# Editing an antibody against a cupredoxin-like protein

The target is an EfeO-type cupredoxin-like domain-containing protein from Alphaproteobacteria. Its site spans strands and loops, and the binder is an antibody Fv.

Target sequence: MSVVALAVVLAAAGSARADLSSTIRIVLQKGRHYDPTNLFLRRGDTITLVNGDDSAVHHAFIEADRFAFDAGDQEPGKQATLTLKEPGDFIIQCGIHPKMKLTLHVQ

Starting antibody: VH: QVQLQESGAGLVKPSETLSLTCGVAGGSISGYTWSWIRQPPGKGLEWIGEIRSRRTVSYNPSLKSRVTISVDTSKSQFSLKLSSVTAADTAVYYCARLTELEEDGIGFAYWGQGTLVTVSS VL: DIQMTQSPSILSASVGDRVTITCRASQSIDDDLAWYQQKPGKAPTLVIYDATKLHSGVPSRFSGTESGTEFTLTISSLQPDDFATYYCQQLQNYPRTFGQGTKLEIK

Backbone model:
């Protein structure tokens, strides 16, 4: 069964509208693109990468001086998580599709 | 300008391990994808696998159980090991760099000269 | 695995001829296709990348086209240096598969 929990907070009228906020931690990998292409995060935040293609495999990774991340082969529908523990700007690339890049801005 | 050169034993006995090293000169080894590609005599090209870092490797599923690709950044080298070889593994082995080209294009623009490895008793 | 089927396997031609080699992918690969030239005893050399883009230093008589899953390499006026074996390769998914090759021979 799917374990993707989409927490959509639909606010009722009044003060609930002021409290309506959502944090999108899902990154879609489709075609030769990440969506979004830039994310603004804080240390300790976790993102979920989802291969949204029907047939293409993806391979998200980060190689930085301070840490490395490698999602491995991501078959269609596969999810991978990454927790950002270091501040800075990091680029998620794809081993298969060099044109795919997502910039993480971590504070 | 980056230059690649394969080295290793040209004769390997059946059931043993084929071991090759690619030396990288004239450029950085870090930040690039390094591949092994082979060509049996008189036949076409087969992609074996590639490595980007010590932890970022991908292998052809047809060879995955027998292949290890590794990188040594201090020596500017990456390596291929193929275990349990048979006569079917006789081929010219090339190392190559997957190259980011103009307008984010990709292709293998840099190749070693190739080295023949023969599997024979 | 994405299968790449080249035709013809052998092509006989004369200097000055216009020749076309075809490569068909078993599924969509967008423009993630390269063409290589290989002379006997030598490593392949890149001719075309992204299906249609000429690699630096390759003569302008070489061109590539794509239409759906069908790709062509054309040499507009064959020169003696062009007699070689040509391979296409898809670079969209692992494994990065090659076509079986087309040997271009002097008639």
């Amino acid at each position: 069964m799917s374990v993707v929990a989409l927490a959509v907070v639909l606010a009722a009228a009044g003060s609930a509208r002021a409290d309506l906020s959502s944090t999108i931690r899902i990154v879609l990998q489709k075609g030769r693109h990440y969506d979004p292409t830039n994310l603004f995060l804080r240390r300790g935040d976790t993102i979920t990468l989802v291969n949204g293609d029907d047939s293409a495999v993806h391979h998200a990774f980060i190689e930085a001086d301070r840490f490395a991340f490698d999602a491995g082969d991501q078959e269609p529908g596969k999810q991978a998580t990454l927790t950002l523990k270091e501040p800075g700007d990091f680029i998620i690339q794809c081993g298969i599709h060099p044109k795919m890049k997502l910039t993480l801005h971590v504070q | 300008q980056v230059q690649l050169q394969e080295s290793g034993a040209g004769l390997v006995k059946p059931s043993e391990t084929l071991s090759l090293t690619c030396g990288v000169a004239g450029g950085s080894i870090s930040g690039y994808t390094w591949s092994w590609i082979r060509q049996p005599p008189g036949k076409g090209l087969e992609w074996i696998g590639e490595i980007r870092s010590r932890r970022t490797v991908s292998y052809n599923p047809s060879l995955k159980s027998r292949v290890t690709i590794s990188v040594d950044t201090s020596k500017s080298q990456f390596s291929l090991k193929l275990s349990s070889v048979t006569a079917a593994d006789t081929a010219v082995y090339y190392c190559a760099r997957l190259t980011e080209l103009e307008e984010d294009g990709i292709g293998f623009a840099y190749w070693g000269q190739g080295t023949l490895v023969t599997v024979s008793s | 695995d994405i299968q790449m089927t080249q035709s013809p396997s052998i092509l006989s031609a004369s200097v000055g001829d216009r020749v076309t080699i075809t490569c068909r992918a078993s599924q969509s690969i967008d423009d993630d296709l390269a063409w290589y030239q290989q002379k006997p005893g030598k490593a392949p050399t890149l001719v075309i990348y992204d299906a249609t883009k000429l690699h630096s230093g390759v003569p302008s008589r070489f061109s590539g086209t794509e239409s759906g899953t069908e790709f062509t390499l054309t040499i507009s006026s064959l020169q003696p240096d062009d007699f070689a074996t040509y391979y296409c390769q898809q670079l969209q998914n692992y494994p990065r598969t090659f076509g079986q090759g087309t040997k271009l021979e002097i008639k």

Numbering is sequential along each chain. Antibody residues are marked heavy or light, and all others belong to the target.

The site offers basic Arg32 and Lys99, acidic Glu63 and Asp70, and nonpolar surface at Phe61, Ile96 and Pro98. Each mutant is compared with the reference, the best design so far. Every structure and outcome here is a model's computed picture of the interface, not a laboratory measurement.

## The CDR-L3 and CDR-H2 loops

What does light Tyr94Val do in CDR-L3?

Prediction: The modelled interface improves, and this mutant becomes the reference. Tyrosine rests against Ile96 and hydrogen-bonds to the Gly95 backbone, while valine keeps only the Ile96 contact. A compact nonpolar side chain may fit well enough to outweigh the lost bond.

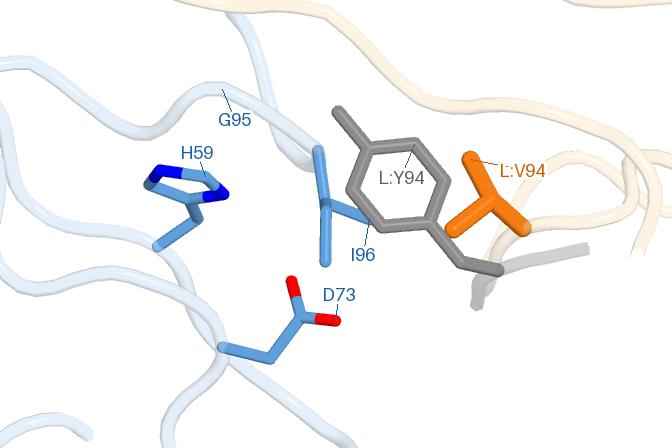
Light Tyr94Val near His59, Asp73, Gly95 and Ile96, with the old side chain gray, the new one orange and target residues blue. Here and below, any dashes link polar atoms that lie close in one sampled model; the text follows the consensus of the predictions, so the two can differ.

How does heavy Thr56Ile fare in CDR-H2?

Prediction: Predicted affinity rises, and the edit is carried forward. Threonine touches His59 and hydrogen-bonds to Asp70. Isoleucine lies against His59, Phe61 and Gly95, while heavy Arg55 gains a salt bridge to Asp70. The benefit plausibly comes from broader packing that still leaves the acid a partner.

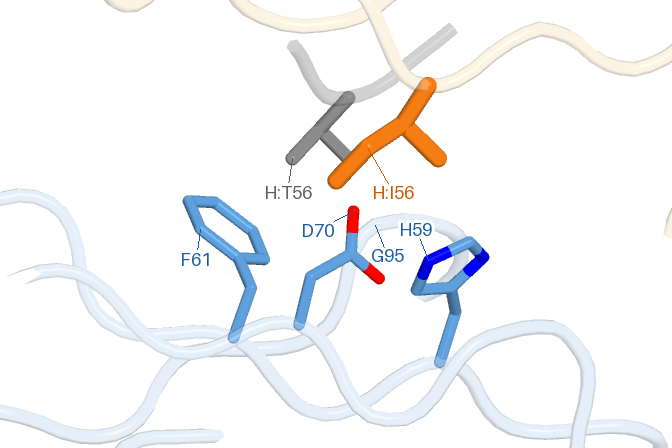
Heavy Thr56Ile with His59, Phe61, Asp70 and Gly95.

What follows from light Gln92Ser in CDR-L3?

Prediction: Predicted binding is unchanged, so the reference stands. Serine keeps the backbone hydrogen bond to His97 and adds a bond to Arg32, with no evident benefit.

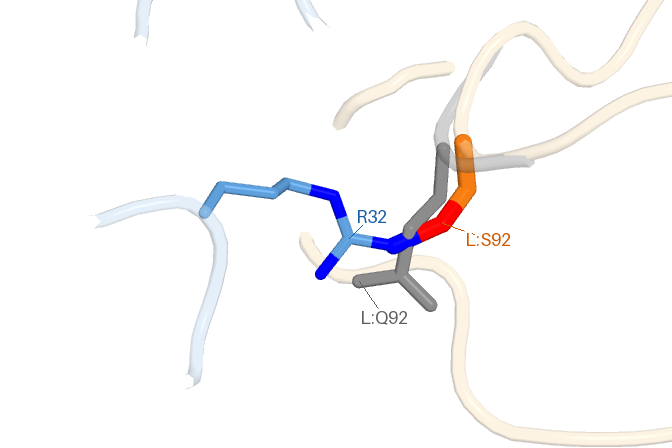
Light Gln92Ser beside Arg32.

What about a larger side chain, light Val94Leu?

Prediction: Predicted affinity holds steady, and valine stays. Both residues meet Ile96. Changes elsewhere may cancel out: heavy Arg55 loses its bridge to Asp70, while heavy Leu101 and light Ser28 gain backbone hydrogen bonds to the target.

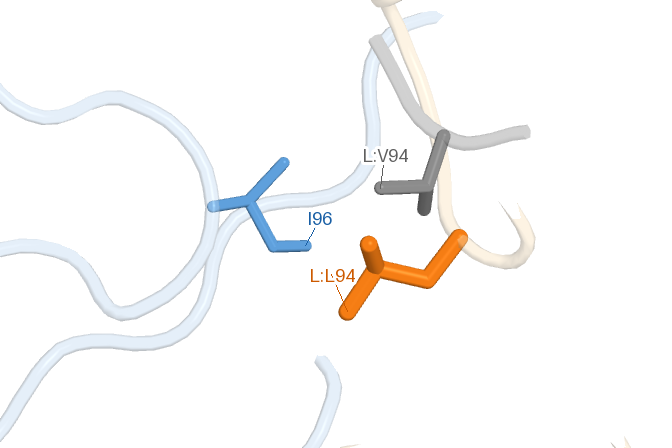
Light Val94Leu beside Ile96.

## Position 30 of CDR-L1

Does the longer acid of light Asp30Glu matter?

Prediction: Predicted binding is improved, and the edit joins the reference. Aspartate already forms a salt bridge with Arg32. Glutamate keeps it, nestles against Arg32 and His33, and hydrogen-bonds to His33, probably thanks to its extra reach. Nearby, light Asp32 gains contact with Lys99, though light Gln92 loses its bond to His97.

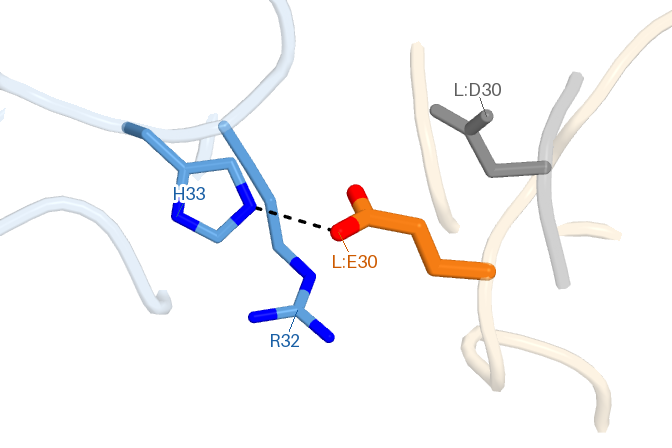
Light Asp30Glu with Arg32 and His33.

And a nonpolar residue here, light Glu30Leu?

Prediction: Predicted affinity falls sharply, so glutamate stays. Leucine only grazes Arg32, and its side chain can supply neither the salt bridge nor the hydrogen bond to His33. Bulk alone seems a poor substitute for charge.

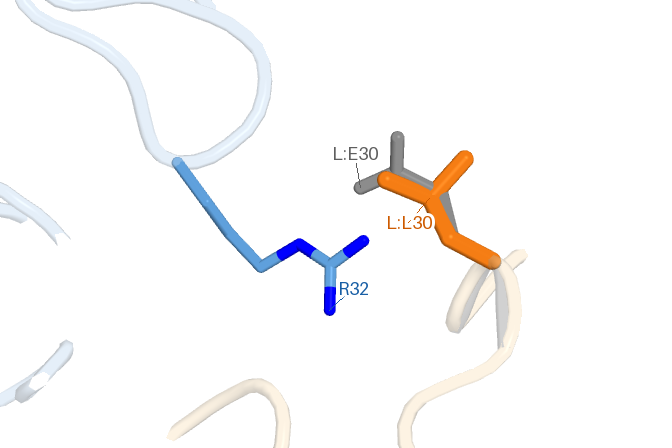
Light Glu30Leu near Arg32, with the old binder laid onto the new pose.

## Across CDR-H2, CDR-L1 and CDR-L3

What happens in CDR-H2 with heavy Ile56Ala?

Prediction: The modelled interface deteriorates badly. Isoleucine spans His59, Phe61 and Gly95, whereas alanine hardly reaches His59, and heavy Arg55 loses a salt bridge to Glu63. A methyl group is probably too small to cover this patch.

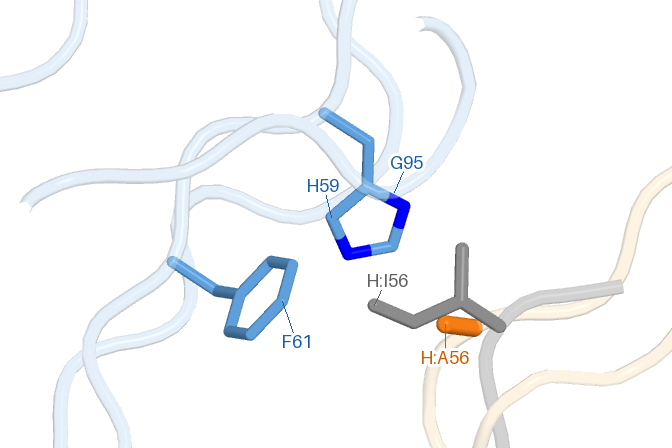
Heavy Ile56Ala with His59, Phe61 and Gly95.

How does CDR-L1 respond to light Asp31Trp?

Prediction: Predicted binding is greatly reduced. Aspartate pairs with both Arg32 and Lys99, but tryptophan merely brushes Lys99. Light Glu30 also loses its bonds to Arg32 and His33, and new CDR-H3 contacts with Pro98 and Lys99 do not compensate.

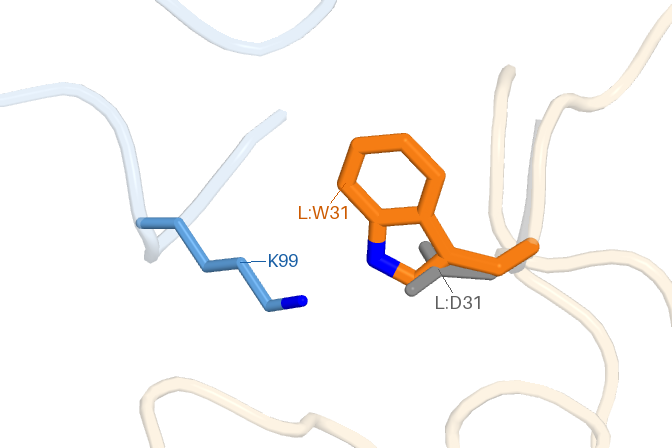
Light Asp31Trp near Lys99, with the old binder overlaid on the new pose.

What does lengthening the next acid, light Asp32Glu, do?

Prediction: There is a steep fall in predicted affinity. Aspartate bridges to Arg32 and Lys99, while glutamate holds only Arg32. The pose shifts, and heavy Ile56 loses contact with Gly95. Since the charge is the same, side-chain length appears to matter here.

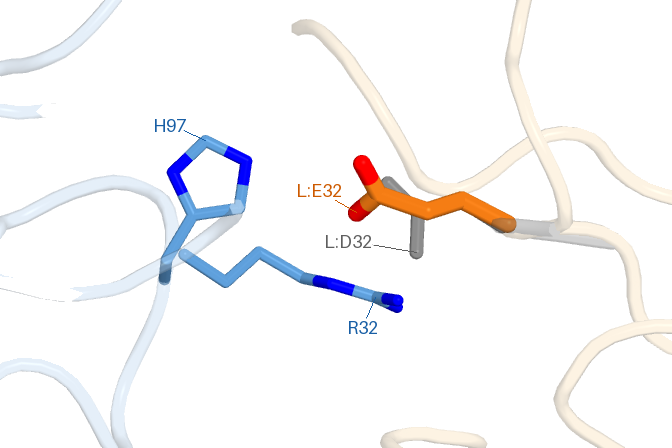
Light Asp32Glu with Arg32 and His97, the old binder overlaid on the new pose.

Where does light Arg96Leu, in CDR-L3, lead?

Prediction: Predicted binding is reduced. Leucine trades arginine's hydrogen bond to the Ile96 backbone for contact with Pro98. CDR-H2 gains bonds to the target backbone, but heavy Ile56 loses His59 and Gly95. The arginine may help seat both chains.

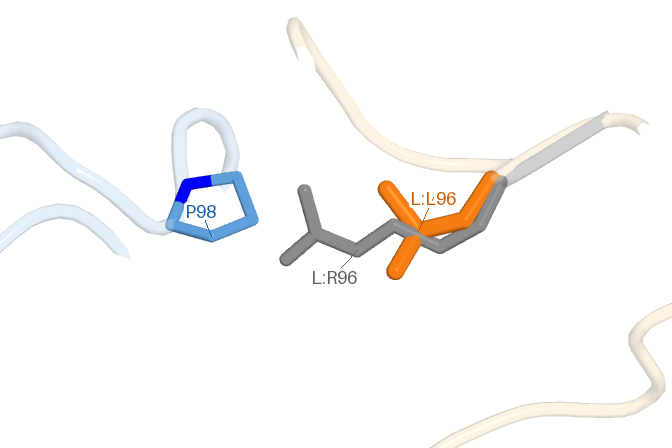
Light Arg96Leu near Pro98, with the old binder overlaid on the new pose.

What comes of a small polar residue, heavy Ile56Ser?

Prediction: Predicted affinity falls a long way. Serine only skims Phe61 and Gly95 and no longer meets His59. Together with threonine and alanine, it suggests that this position favors nonpolar bulk.

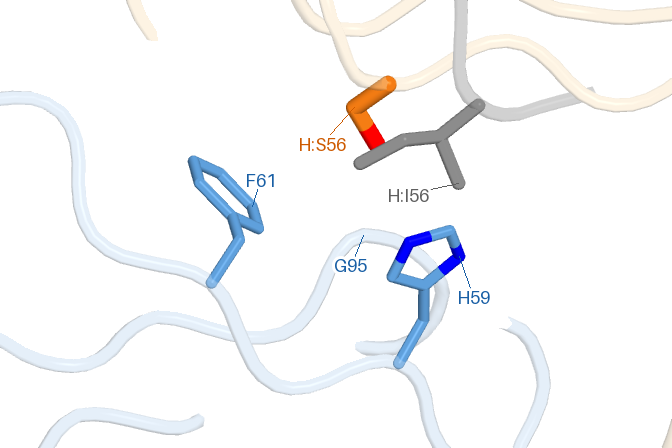
Heavy Ile56Ser with His59, Phe61 and Gly95.

How does isoleucine fare next door, in heavy Arg55Ile?

Prediction: The modelled interface deteriorates severely. Arginine forms salt bridges with Glu63 and Asp70, while isoleucine finds no lasting partner. These adjacent positions seem to have different jobs, with heavy 55 matching charge and heavy 56 covering surface.

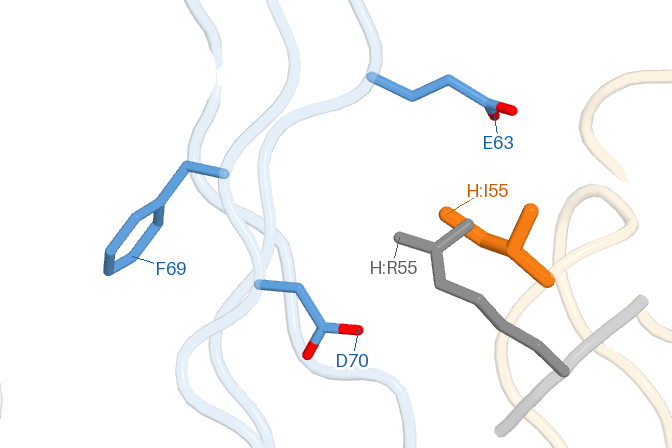
Heavy Arg55Ile with Glu63, Phe69 and Asp70.

Back in CDR-L1, what is the effect of light Asp31Gln?

Prediction: Predicted binding is much reduced. The bridges to Arg32 and Lys99 vanish, glutamine makes no consistent contact, and light Glu30 lets go of His33. Polarity without charge appears insufficient.

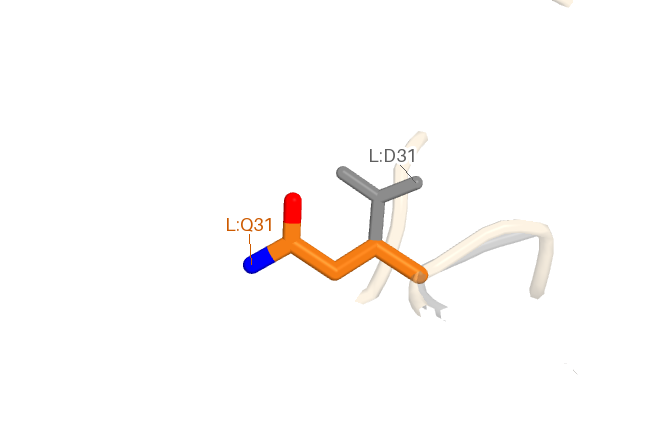
Light Asp31Gln, with the old binder overlaid on the new pose and no target residue near enough to draw.

What does an acid do in CDR-H2, as heavy Ser53Glu?

Prediction: Predicted affinity falls steeply. Serine hydrogen-bonds to Glu63, whereas glutamate leans on Phe61 instead, possibly because the two acids repel. Across the interface, light Glu30 loses its hold on His33.

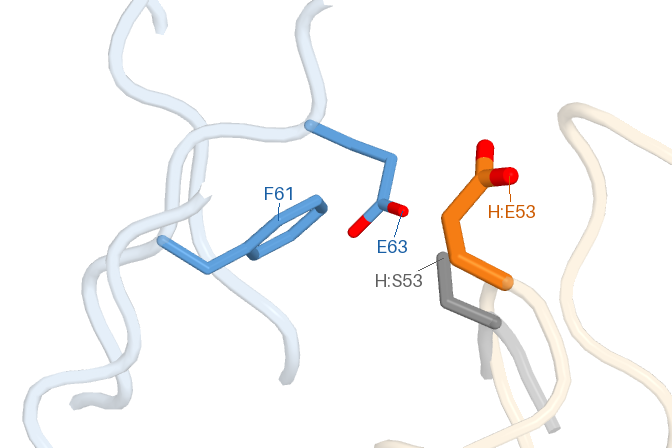
Heavy Ser53Glu with Phe61 and Glu63.

## The light chain's side of the interface

Does a shorter amide, light Gln92Asn, make a difference?

Prediction: The modelled interface is about as good as before, and glutamine stays. Both residues make only glancing contact with Arg32 and His97, consistent with the tolerance for serine here.

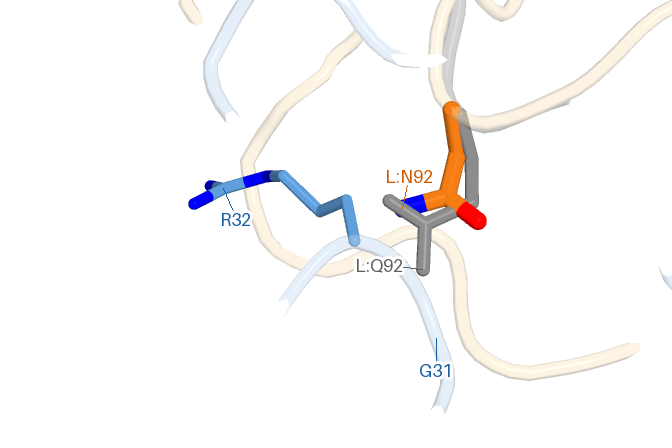
Light Gln92Asn with Gly31 and Arg32.

What does light Val94Leu do now that the reference carries light Glu30?

Prediction: This time predicted binding is strongly reduced. Leucine meets Ile96 just as valine does, so the contacts do not explain the result. An edit that is neutral in one background need not be neutral in another.

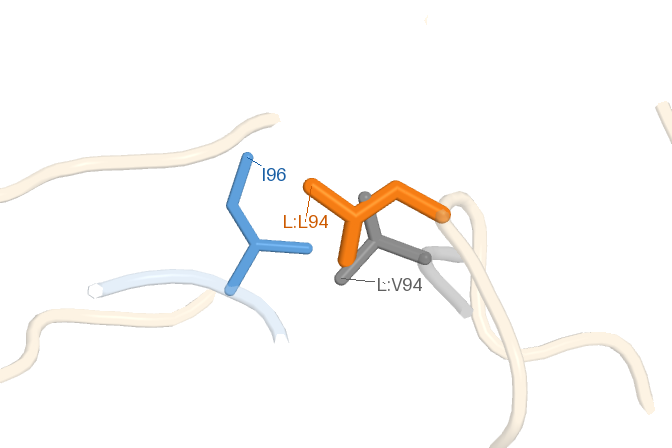
Light Val94Leu beside Ile96.

How about light Asp31Tyr in CDR-L1?

Prediction: The modelled interface deteriorates greatly. Tyrosine gives up the bridges to Arg32 and Lys99 without settling on the target, and light Glu30 loses its bonds to Arg32 and His33. As with tryptophan and glutamine, the missing charge is the likely cause.

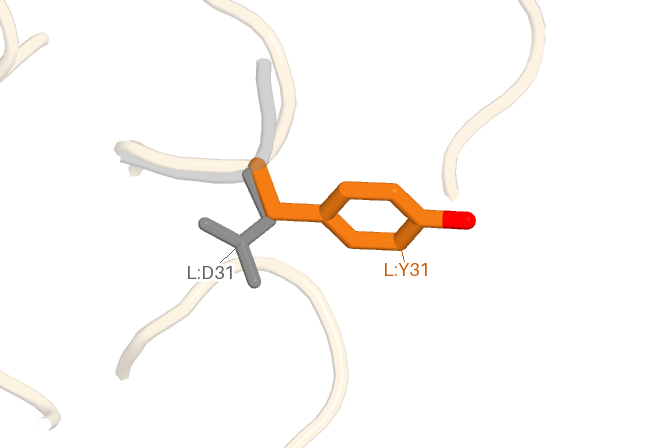
Light Asp31Tyr, with the old binder overlaid on the new pose and no target residue near enough to draw.

And one position along, light Asp32Met?

Prediction: Predicted affinity falls far below that of the reference. Methionine touches Arg32 but loses the salt bridges to Arg32 and Lys99. The pose shifts, and heavy Arg55 parts from Asp70. Both replacements here lose Lys99 and move the antibody, suggesting that aspartate helps fix its orientation.

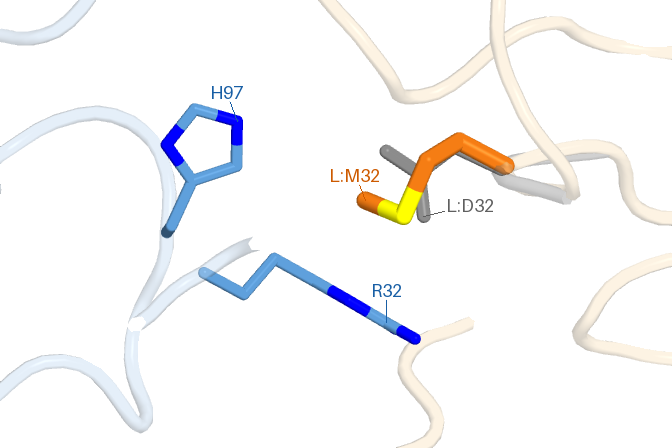
Light Asp32Met with Arg32 and His97, the old binder overlaid on the new pose.

## The whole interface

The best design combines light Tyr94Val, heavy Thr56Ile and light Asp30Glu. Its interface is confidently modelled, and predicted binding is greatly improved over the start.

Final antibody: VH: QVQLQESGAGLVKPSETLSLTCGVAGGSISGYTWSWIRQPPGKGLEWIGEIRSRRIVSYNPSLKSRVTISVDTSKSQFSLKLSSVTAADTAVYYCARLTELEEDGIGFAYWGQGTLVTVSS VL: DIQMTQSPSILSASVGDRVTITCRASQSIEDDLAWYQQKPGKAPTLVIYDATKLHSGVPSRFSGTESGTEFTLTISSLQPDDFATYYCQQLQNVPRTFGQGTKLEIK

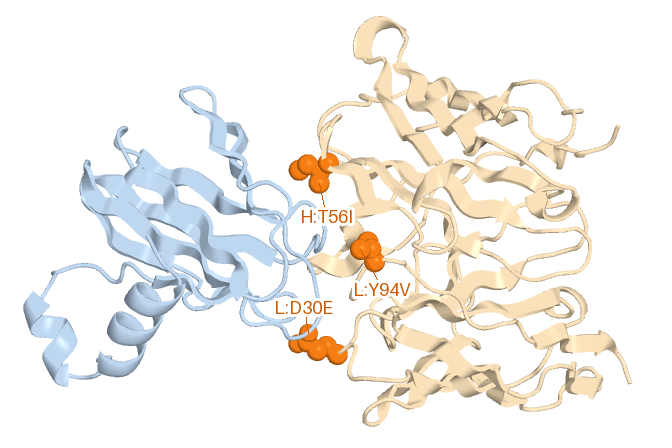
The final complex, with the target pale blue, the binder pale orange and side chains that differ from the start as orange spheres.

What does this target want from a binder? Opposite Arg32, His33 and Lys99, the predictions favor an acidic CDR-L1 with particular side-chain lengths: glutamate at light 30 and aspartate at light 31 and 32. In CDR-H2, they favor positive heavy Arg55 facing Glu63 and Asp70, small polar heavy Ser53 beside Glu63, and nonpolar heavy Ile56 over His59, Phe61 and Gly95. Around Ile96, they prefer compact light Val94 and hydrogen-bonding light Arg96, while light 92 tolerates the polar residues tried.

The predictions argue against removing the CDR-L1 charges or the arginines at heavy 55 and light 96, lengthening light 32, enlarging light 94, shrinking heavy 56, or placing an acid at heavy 53.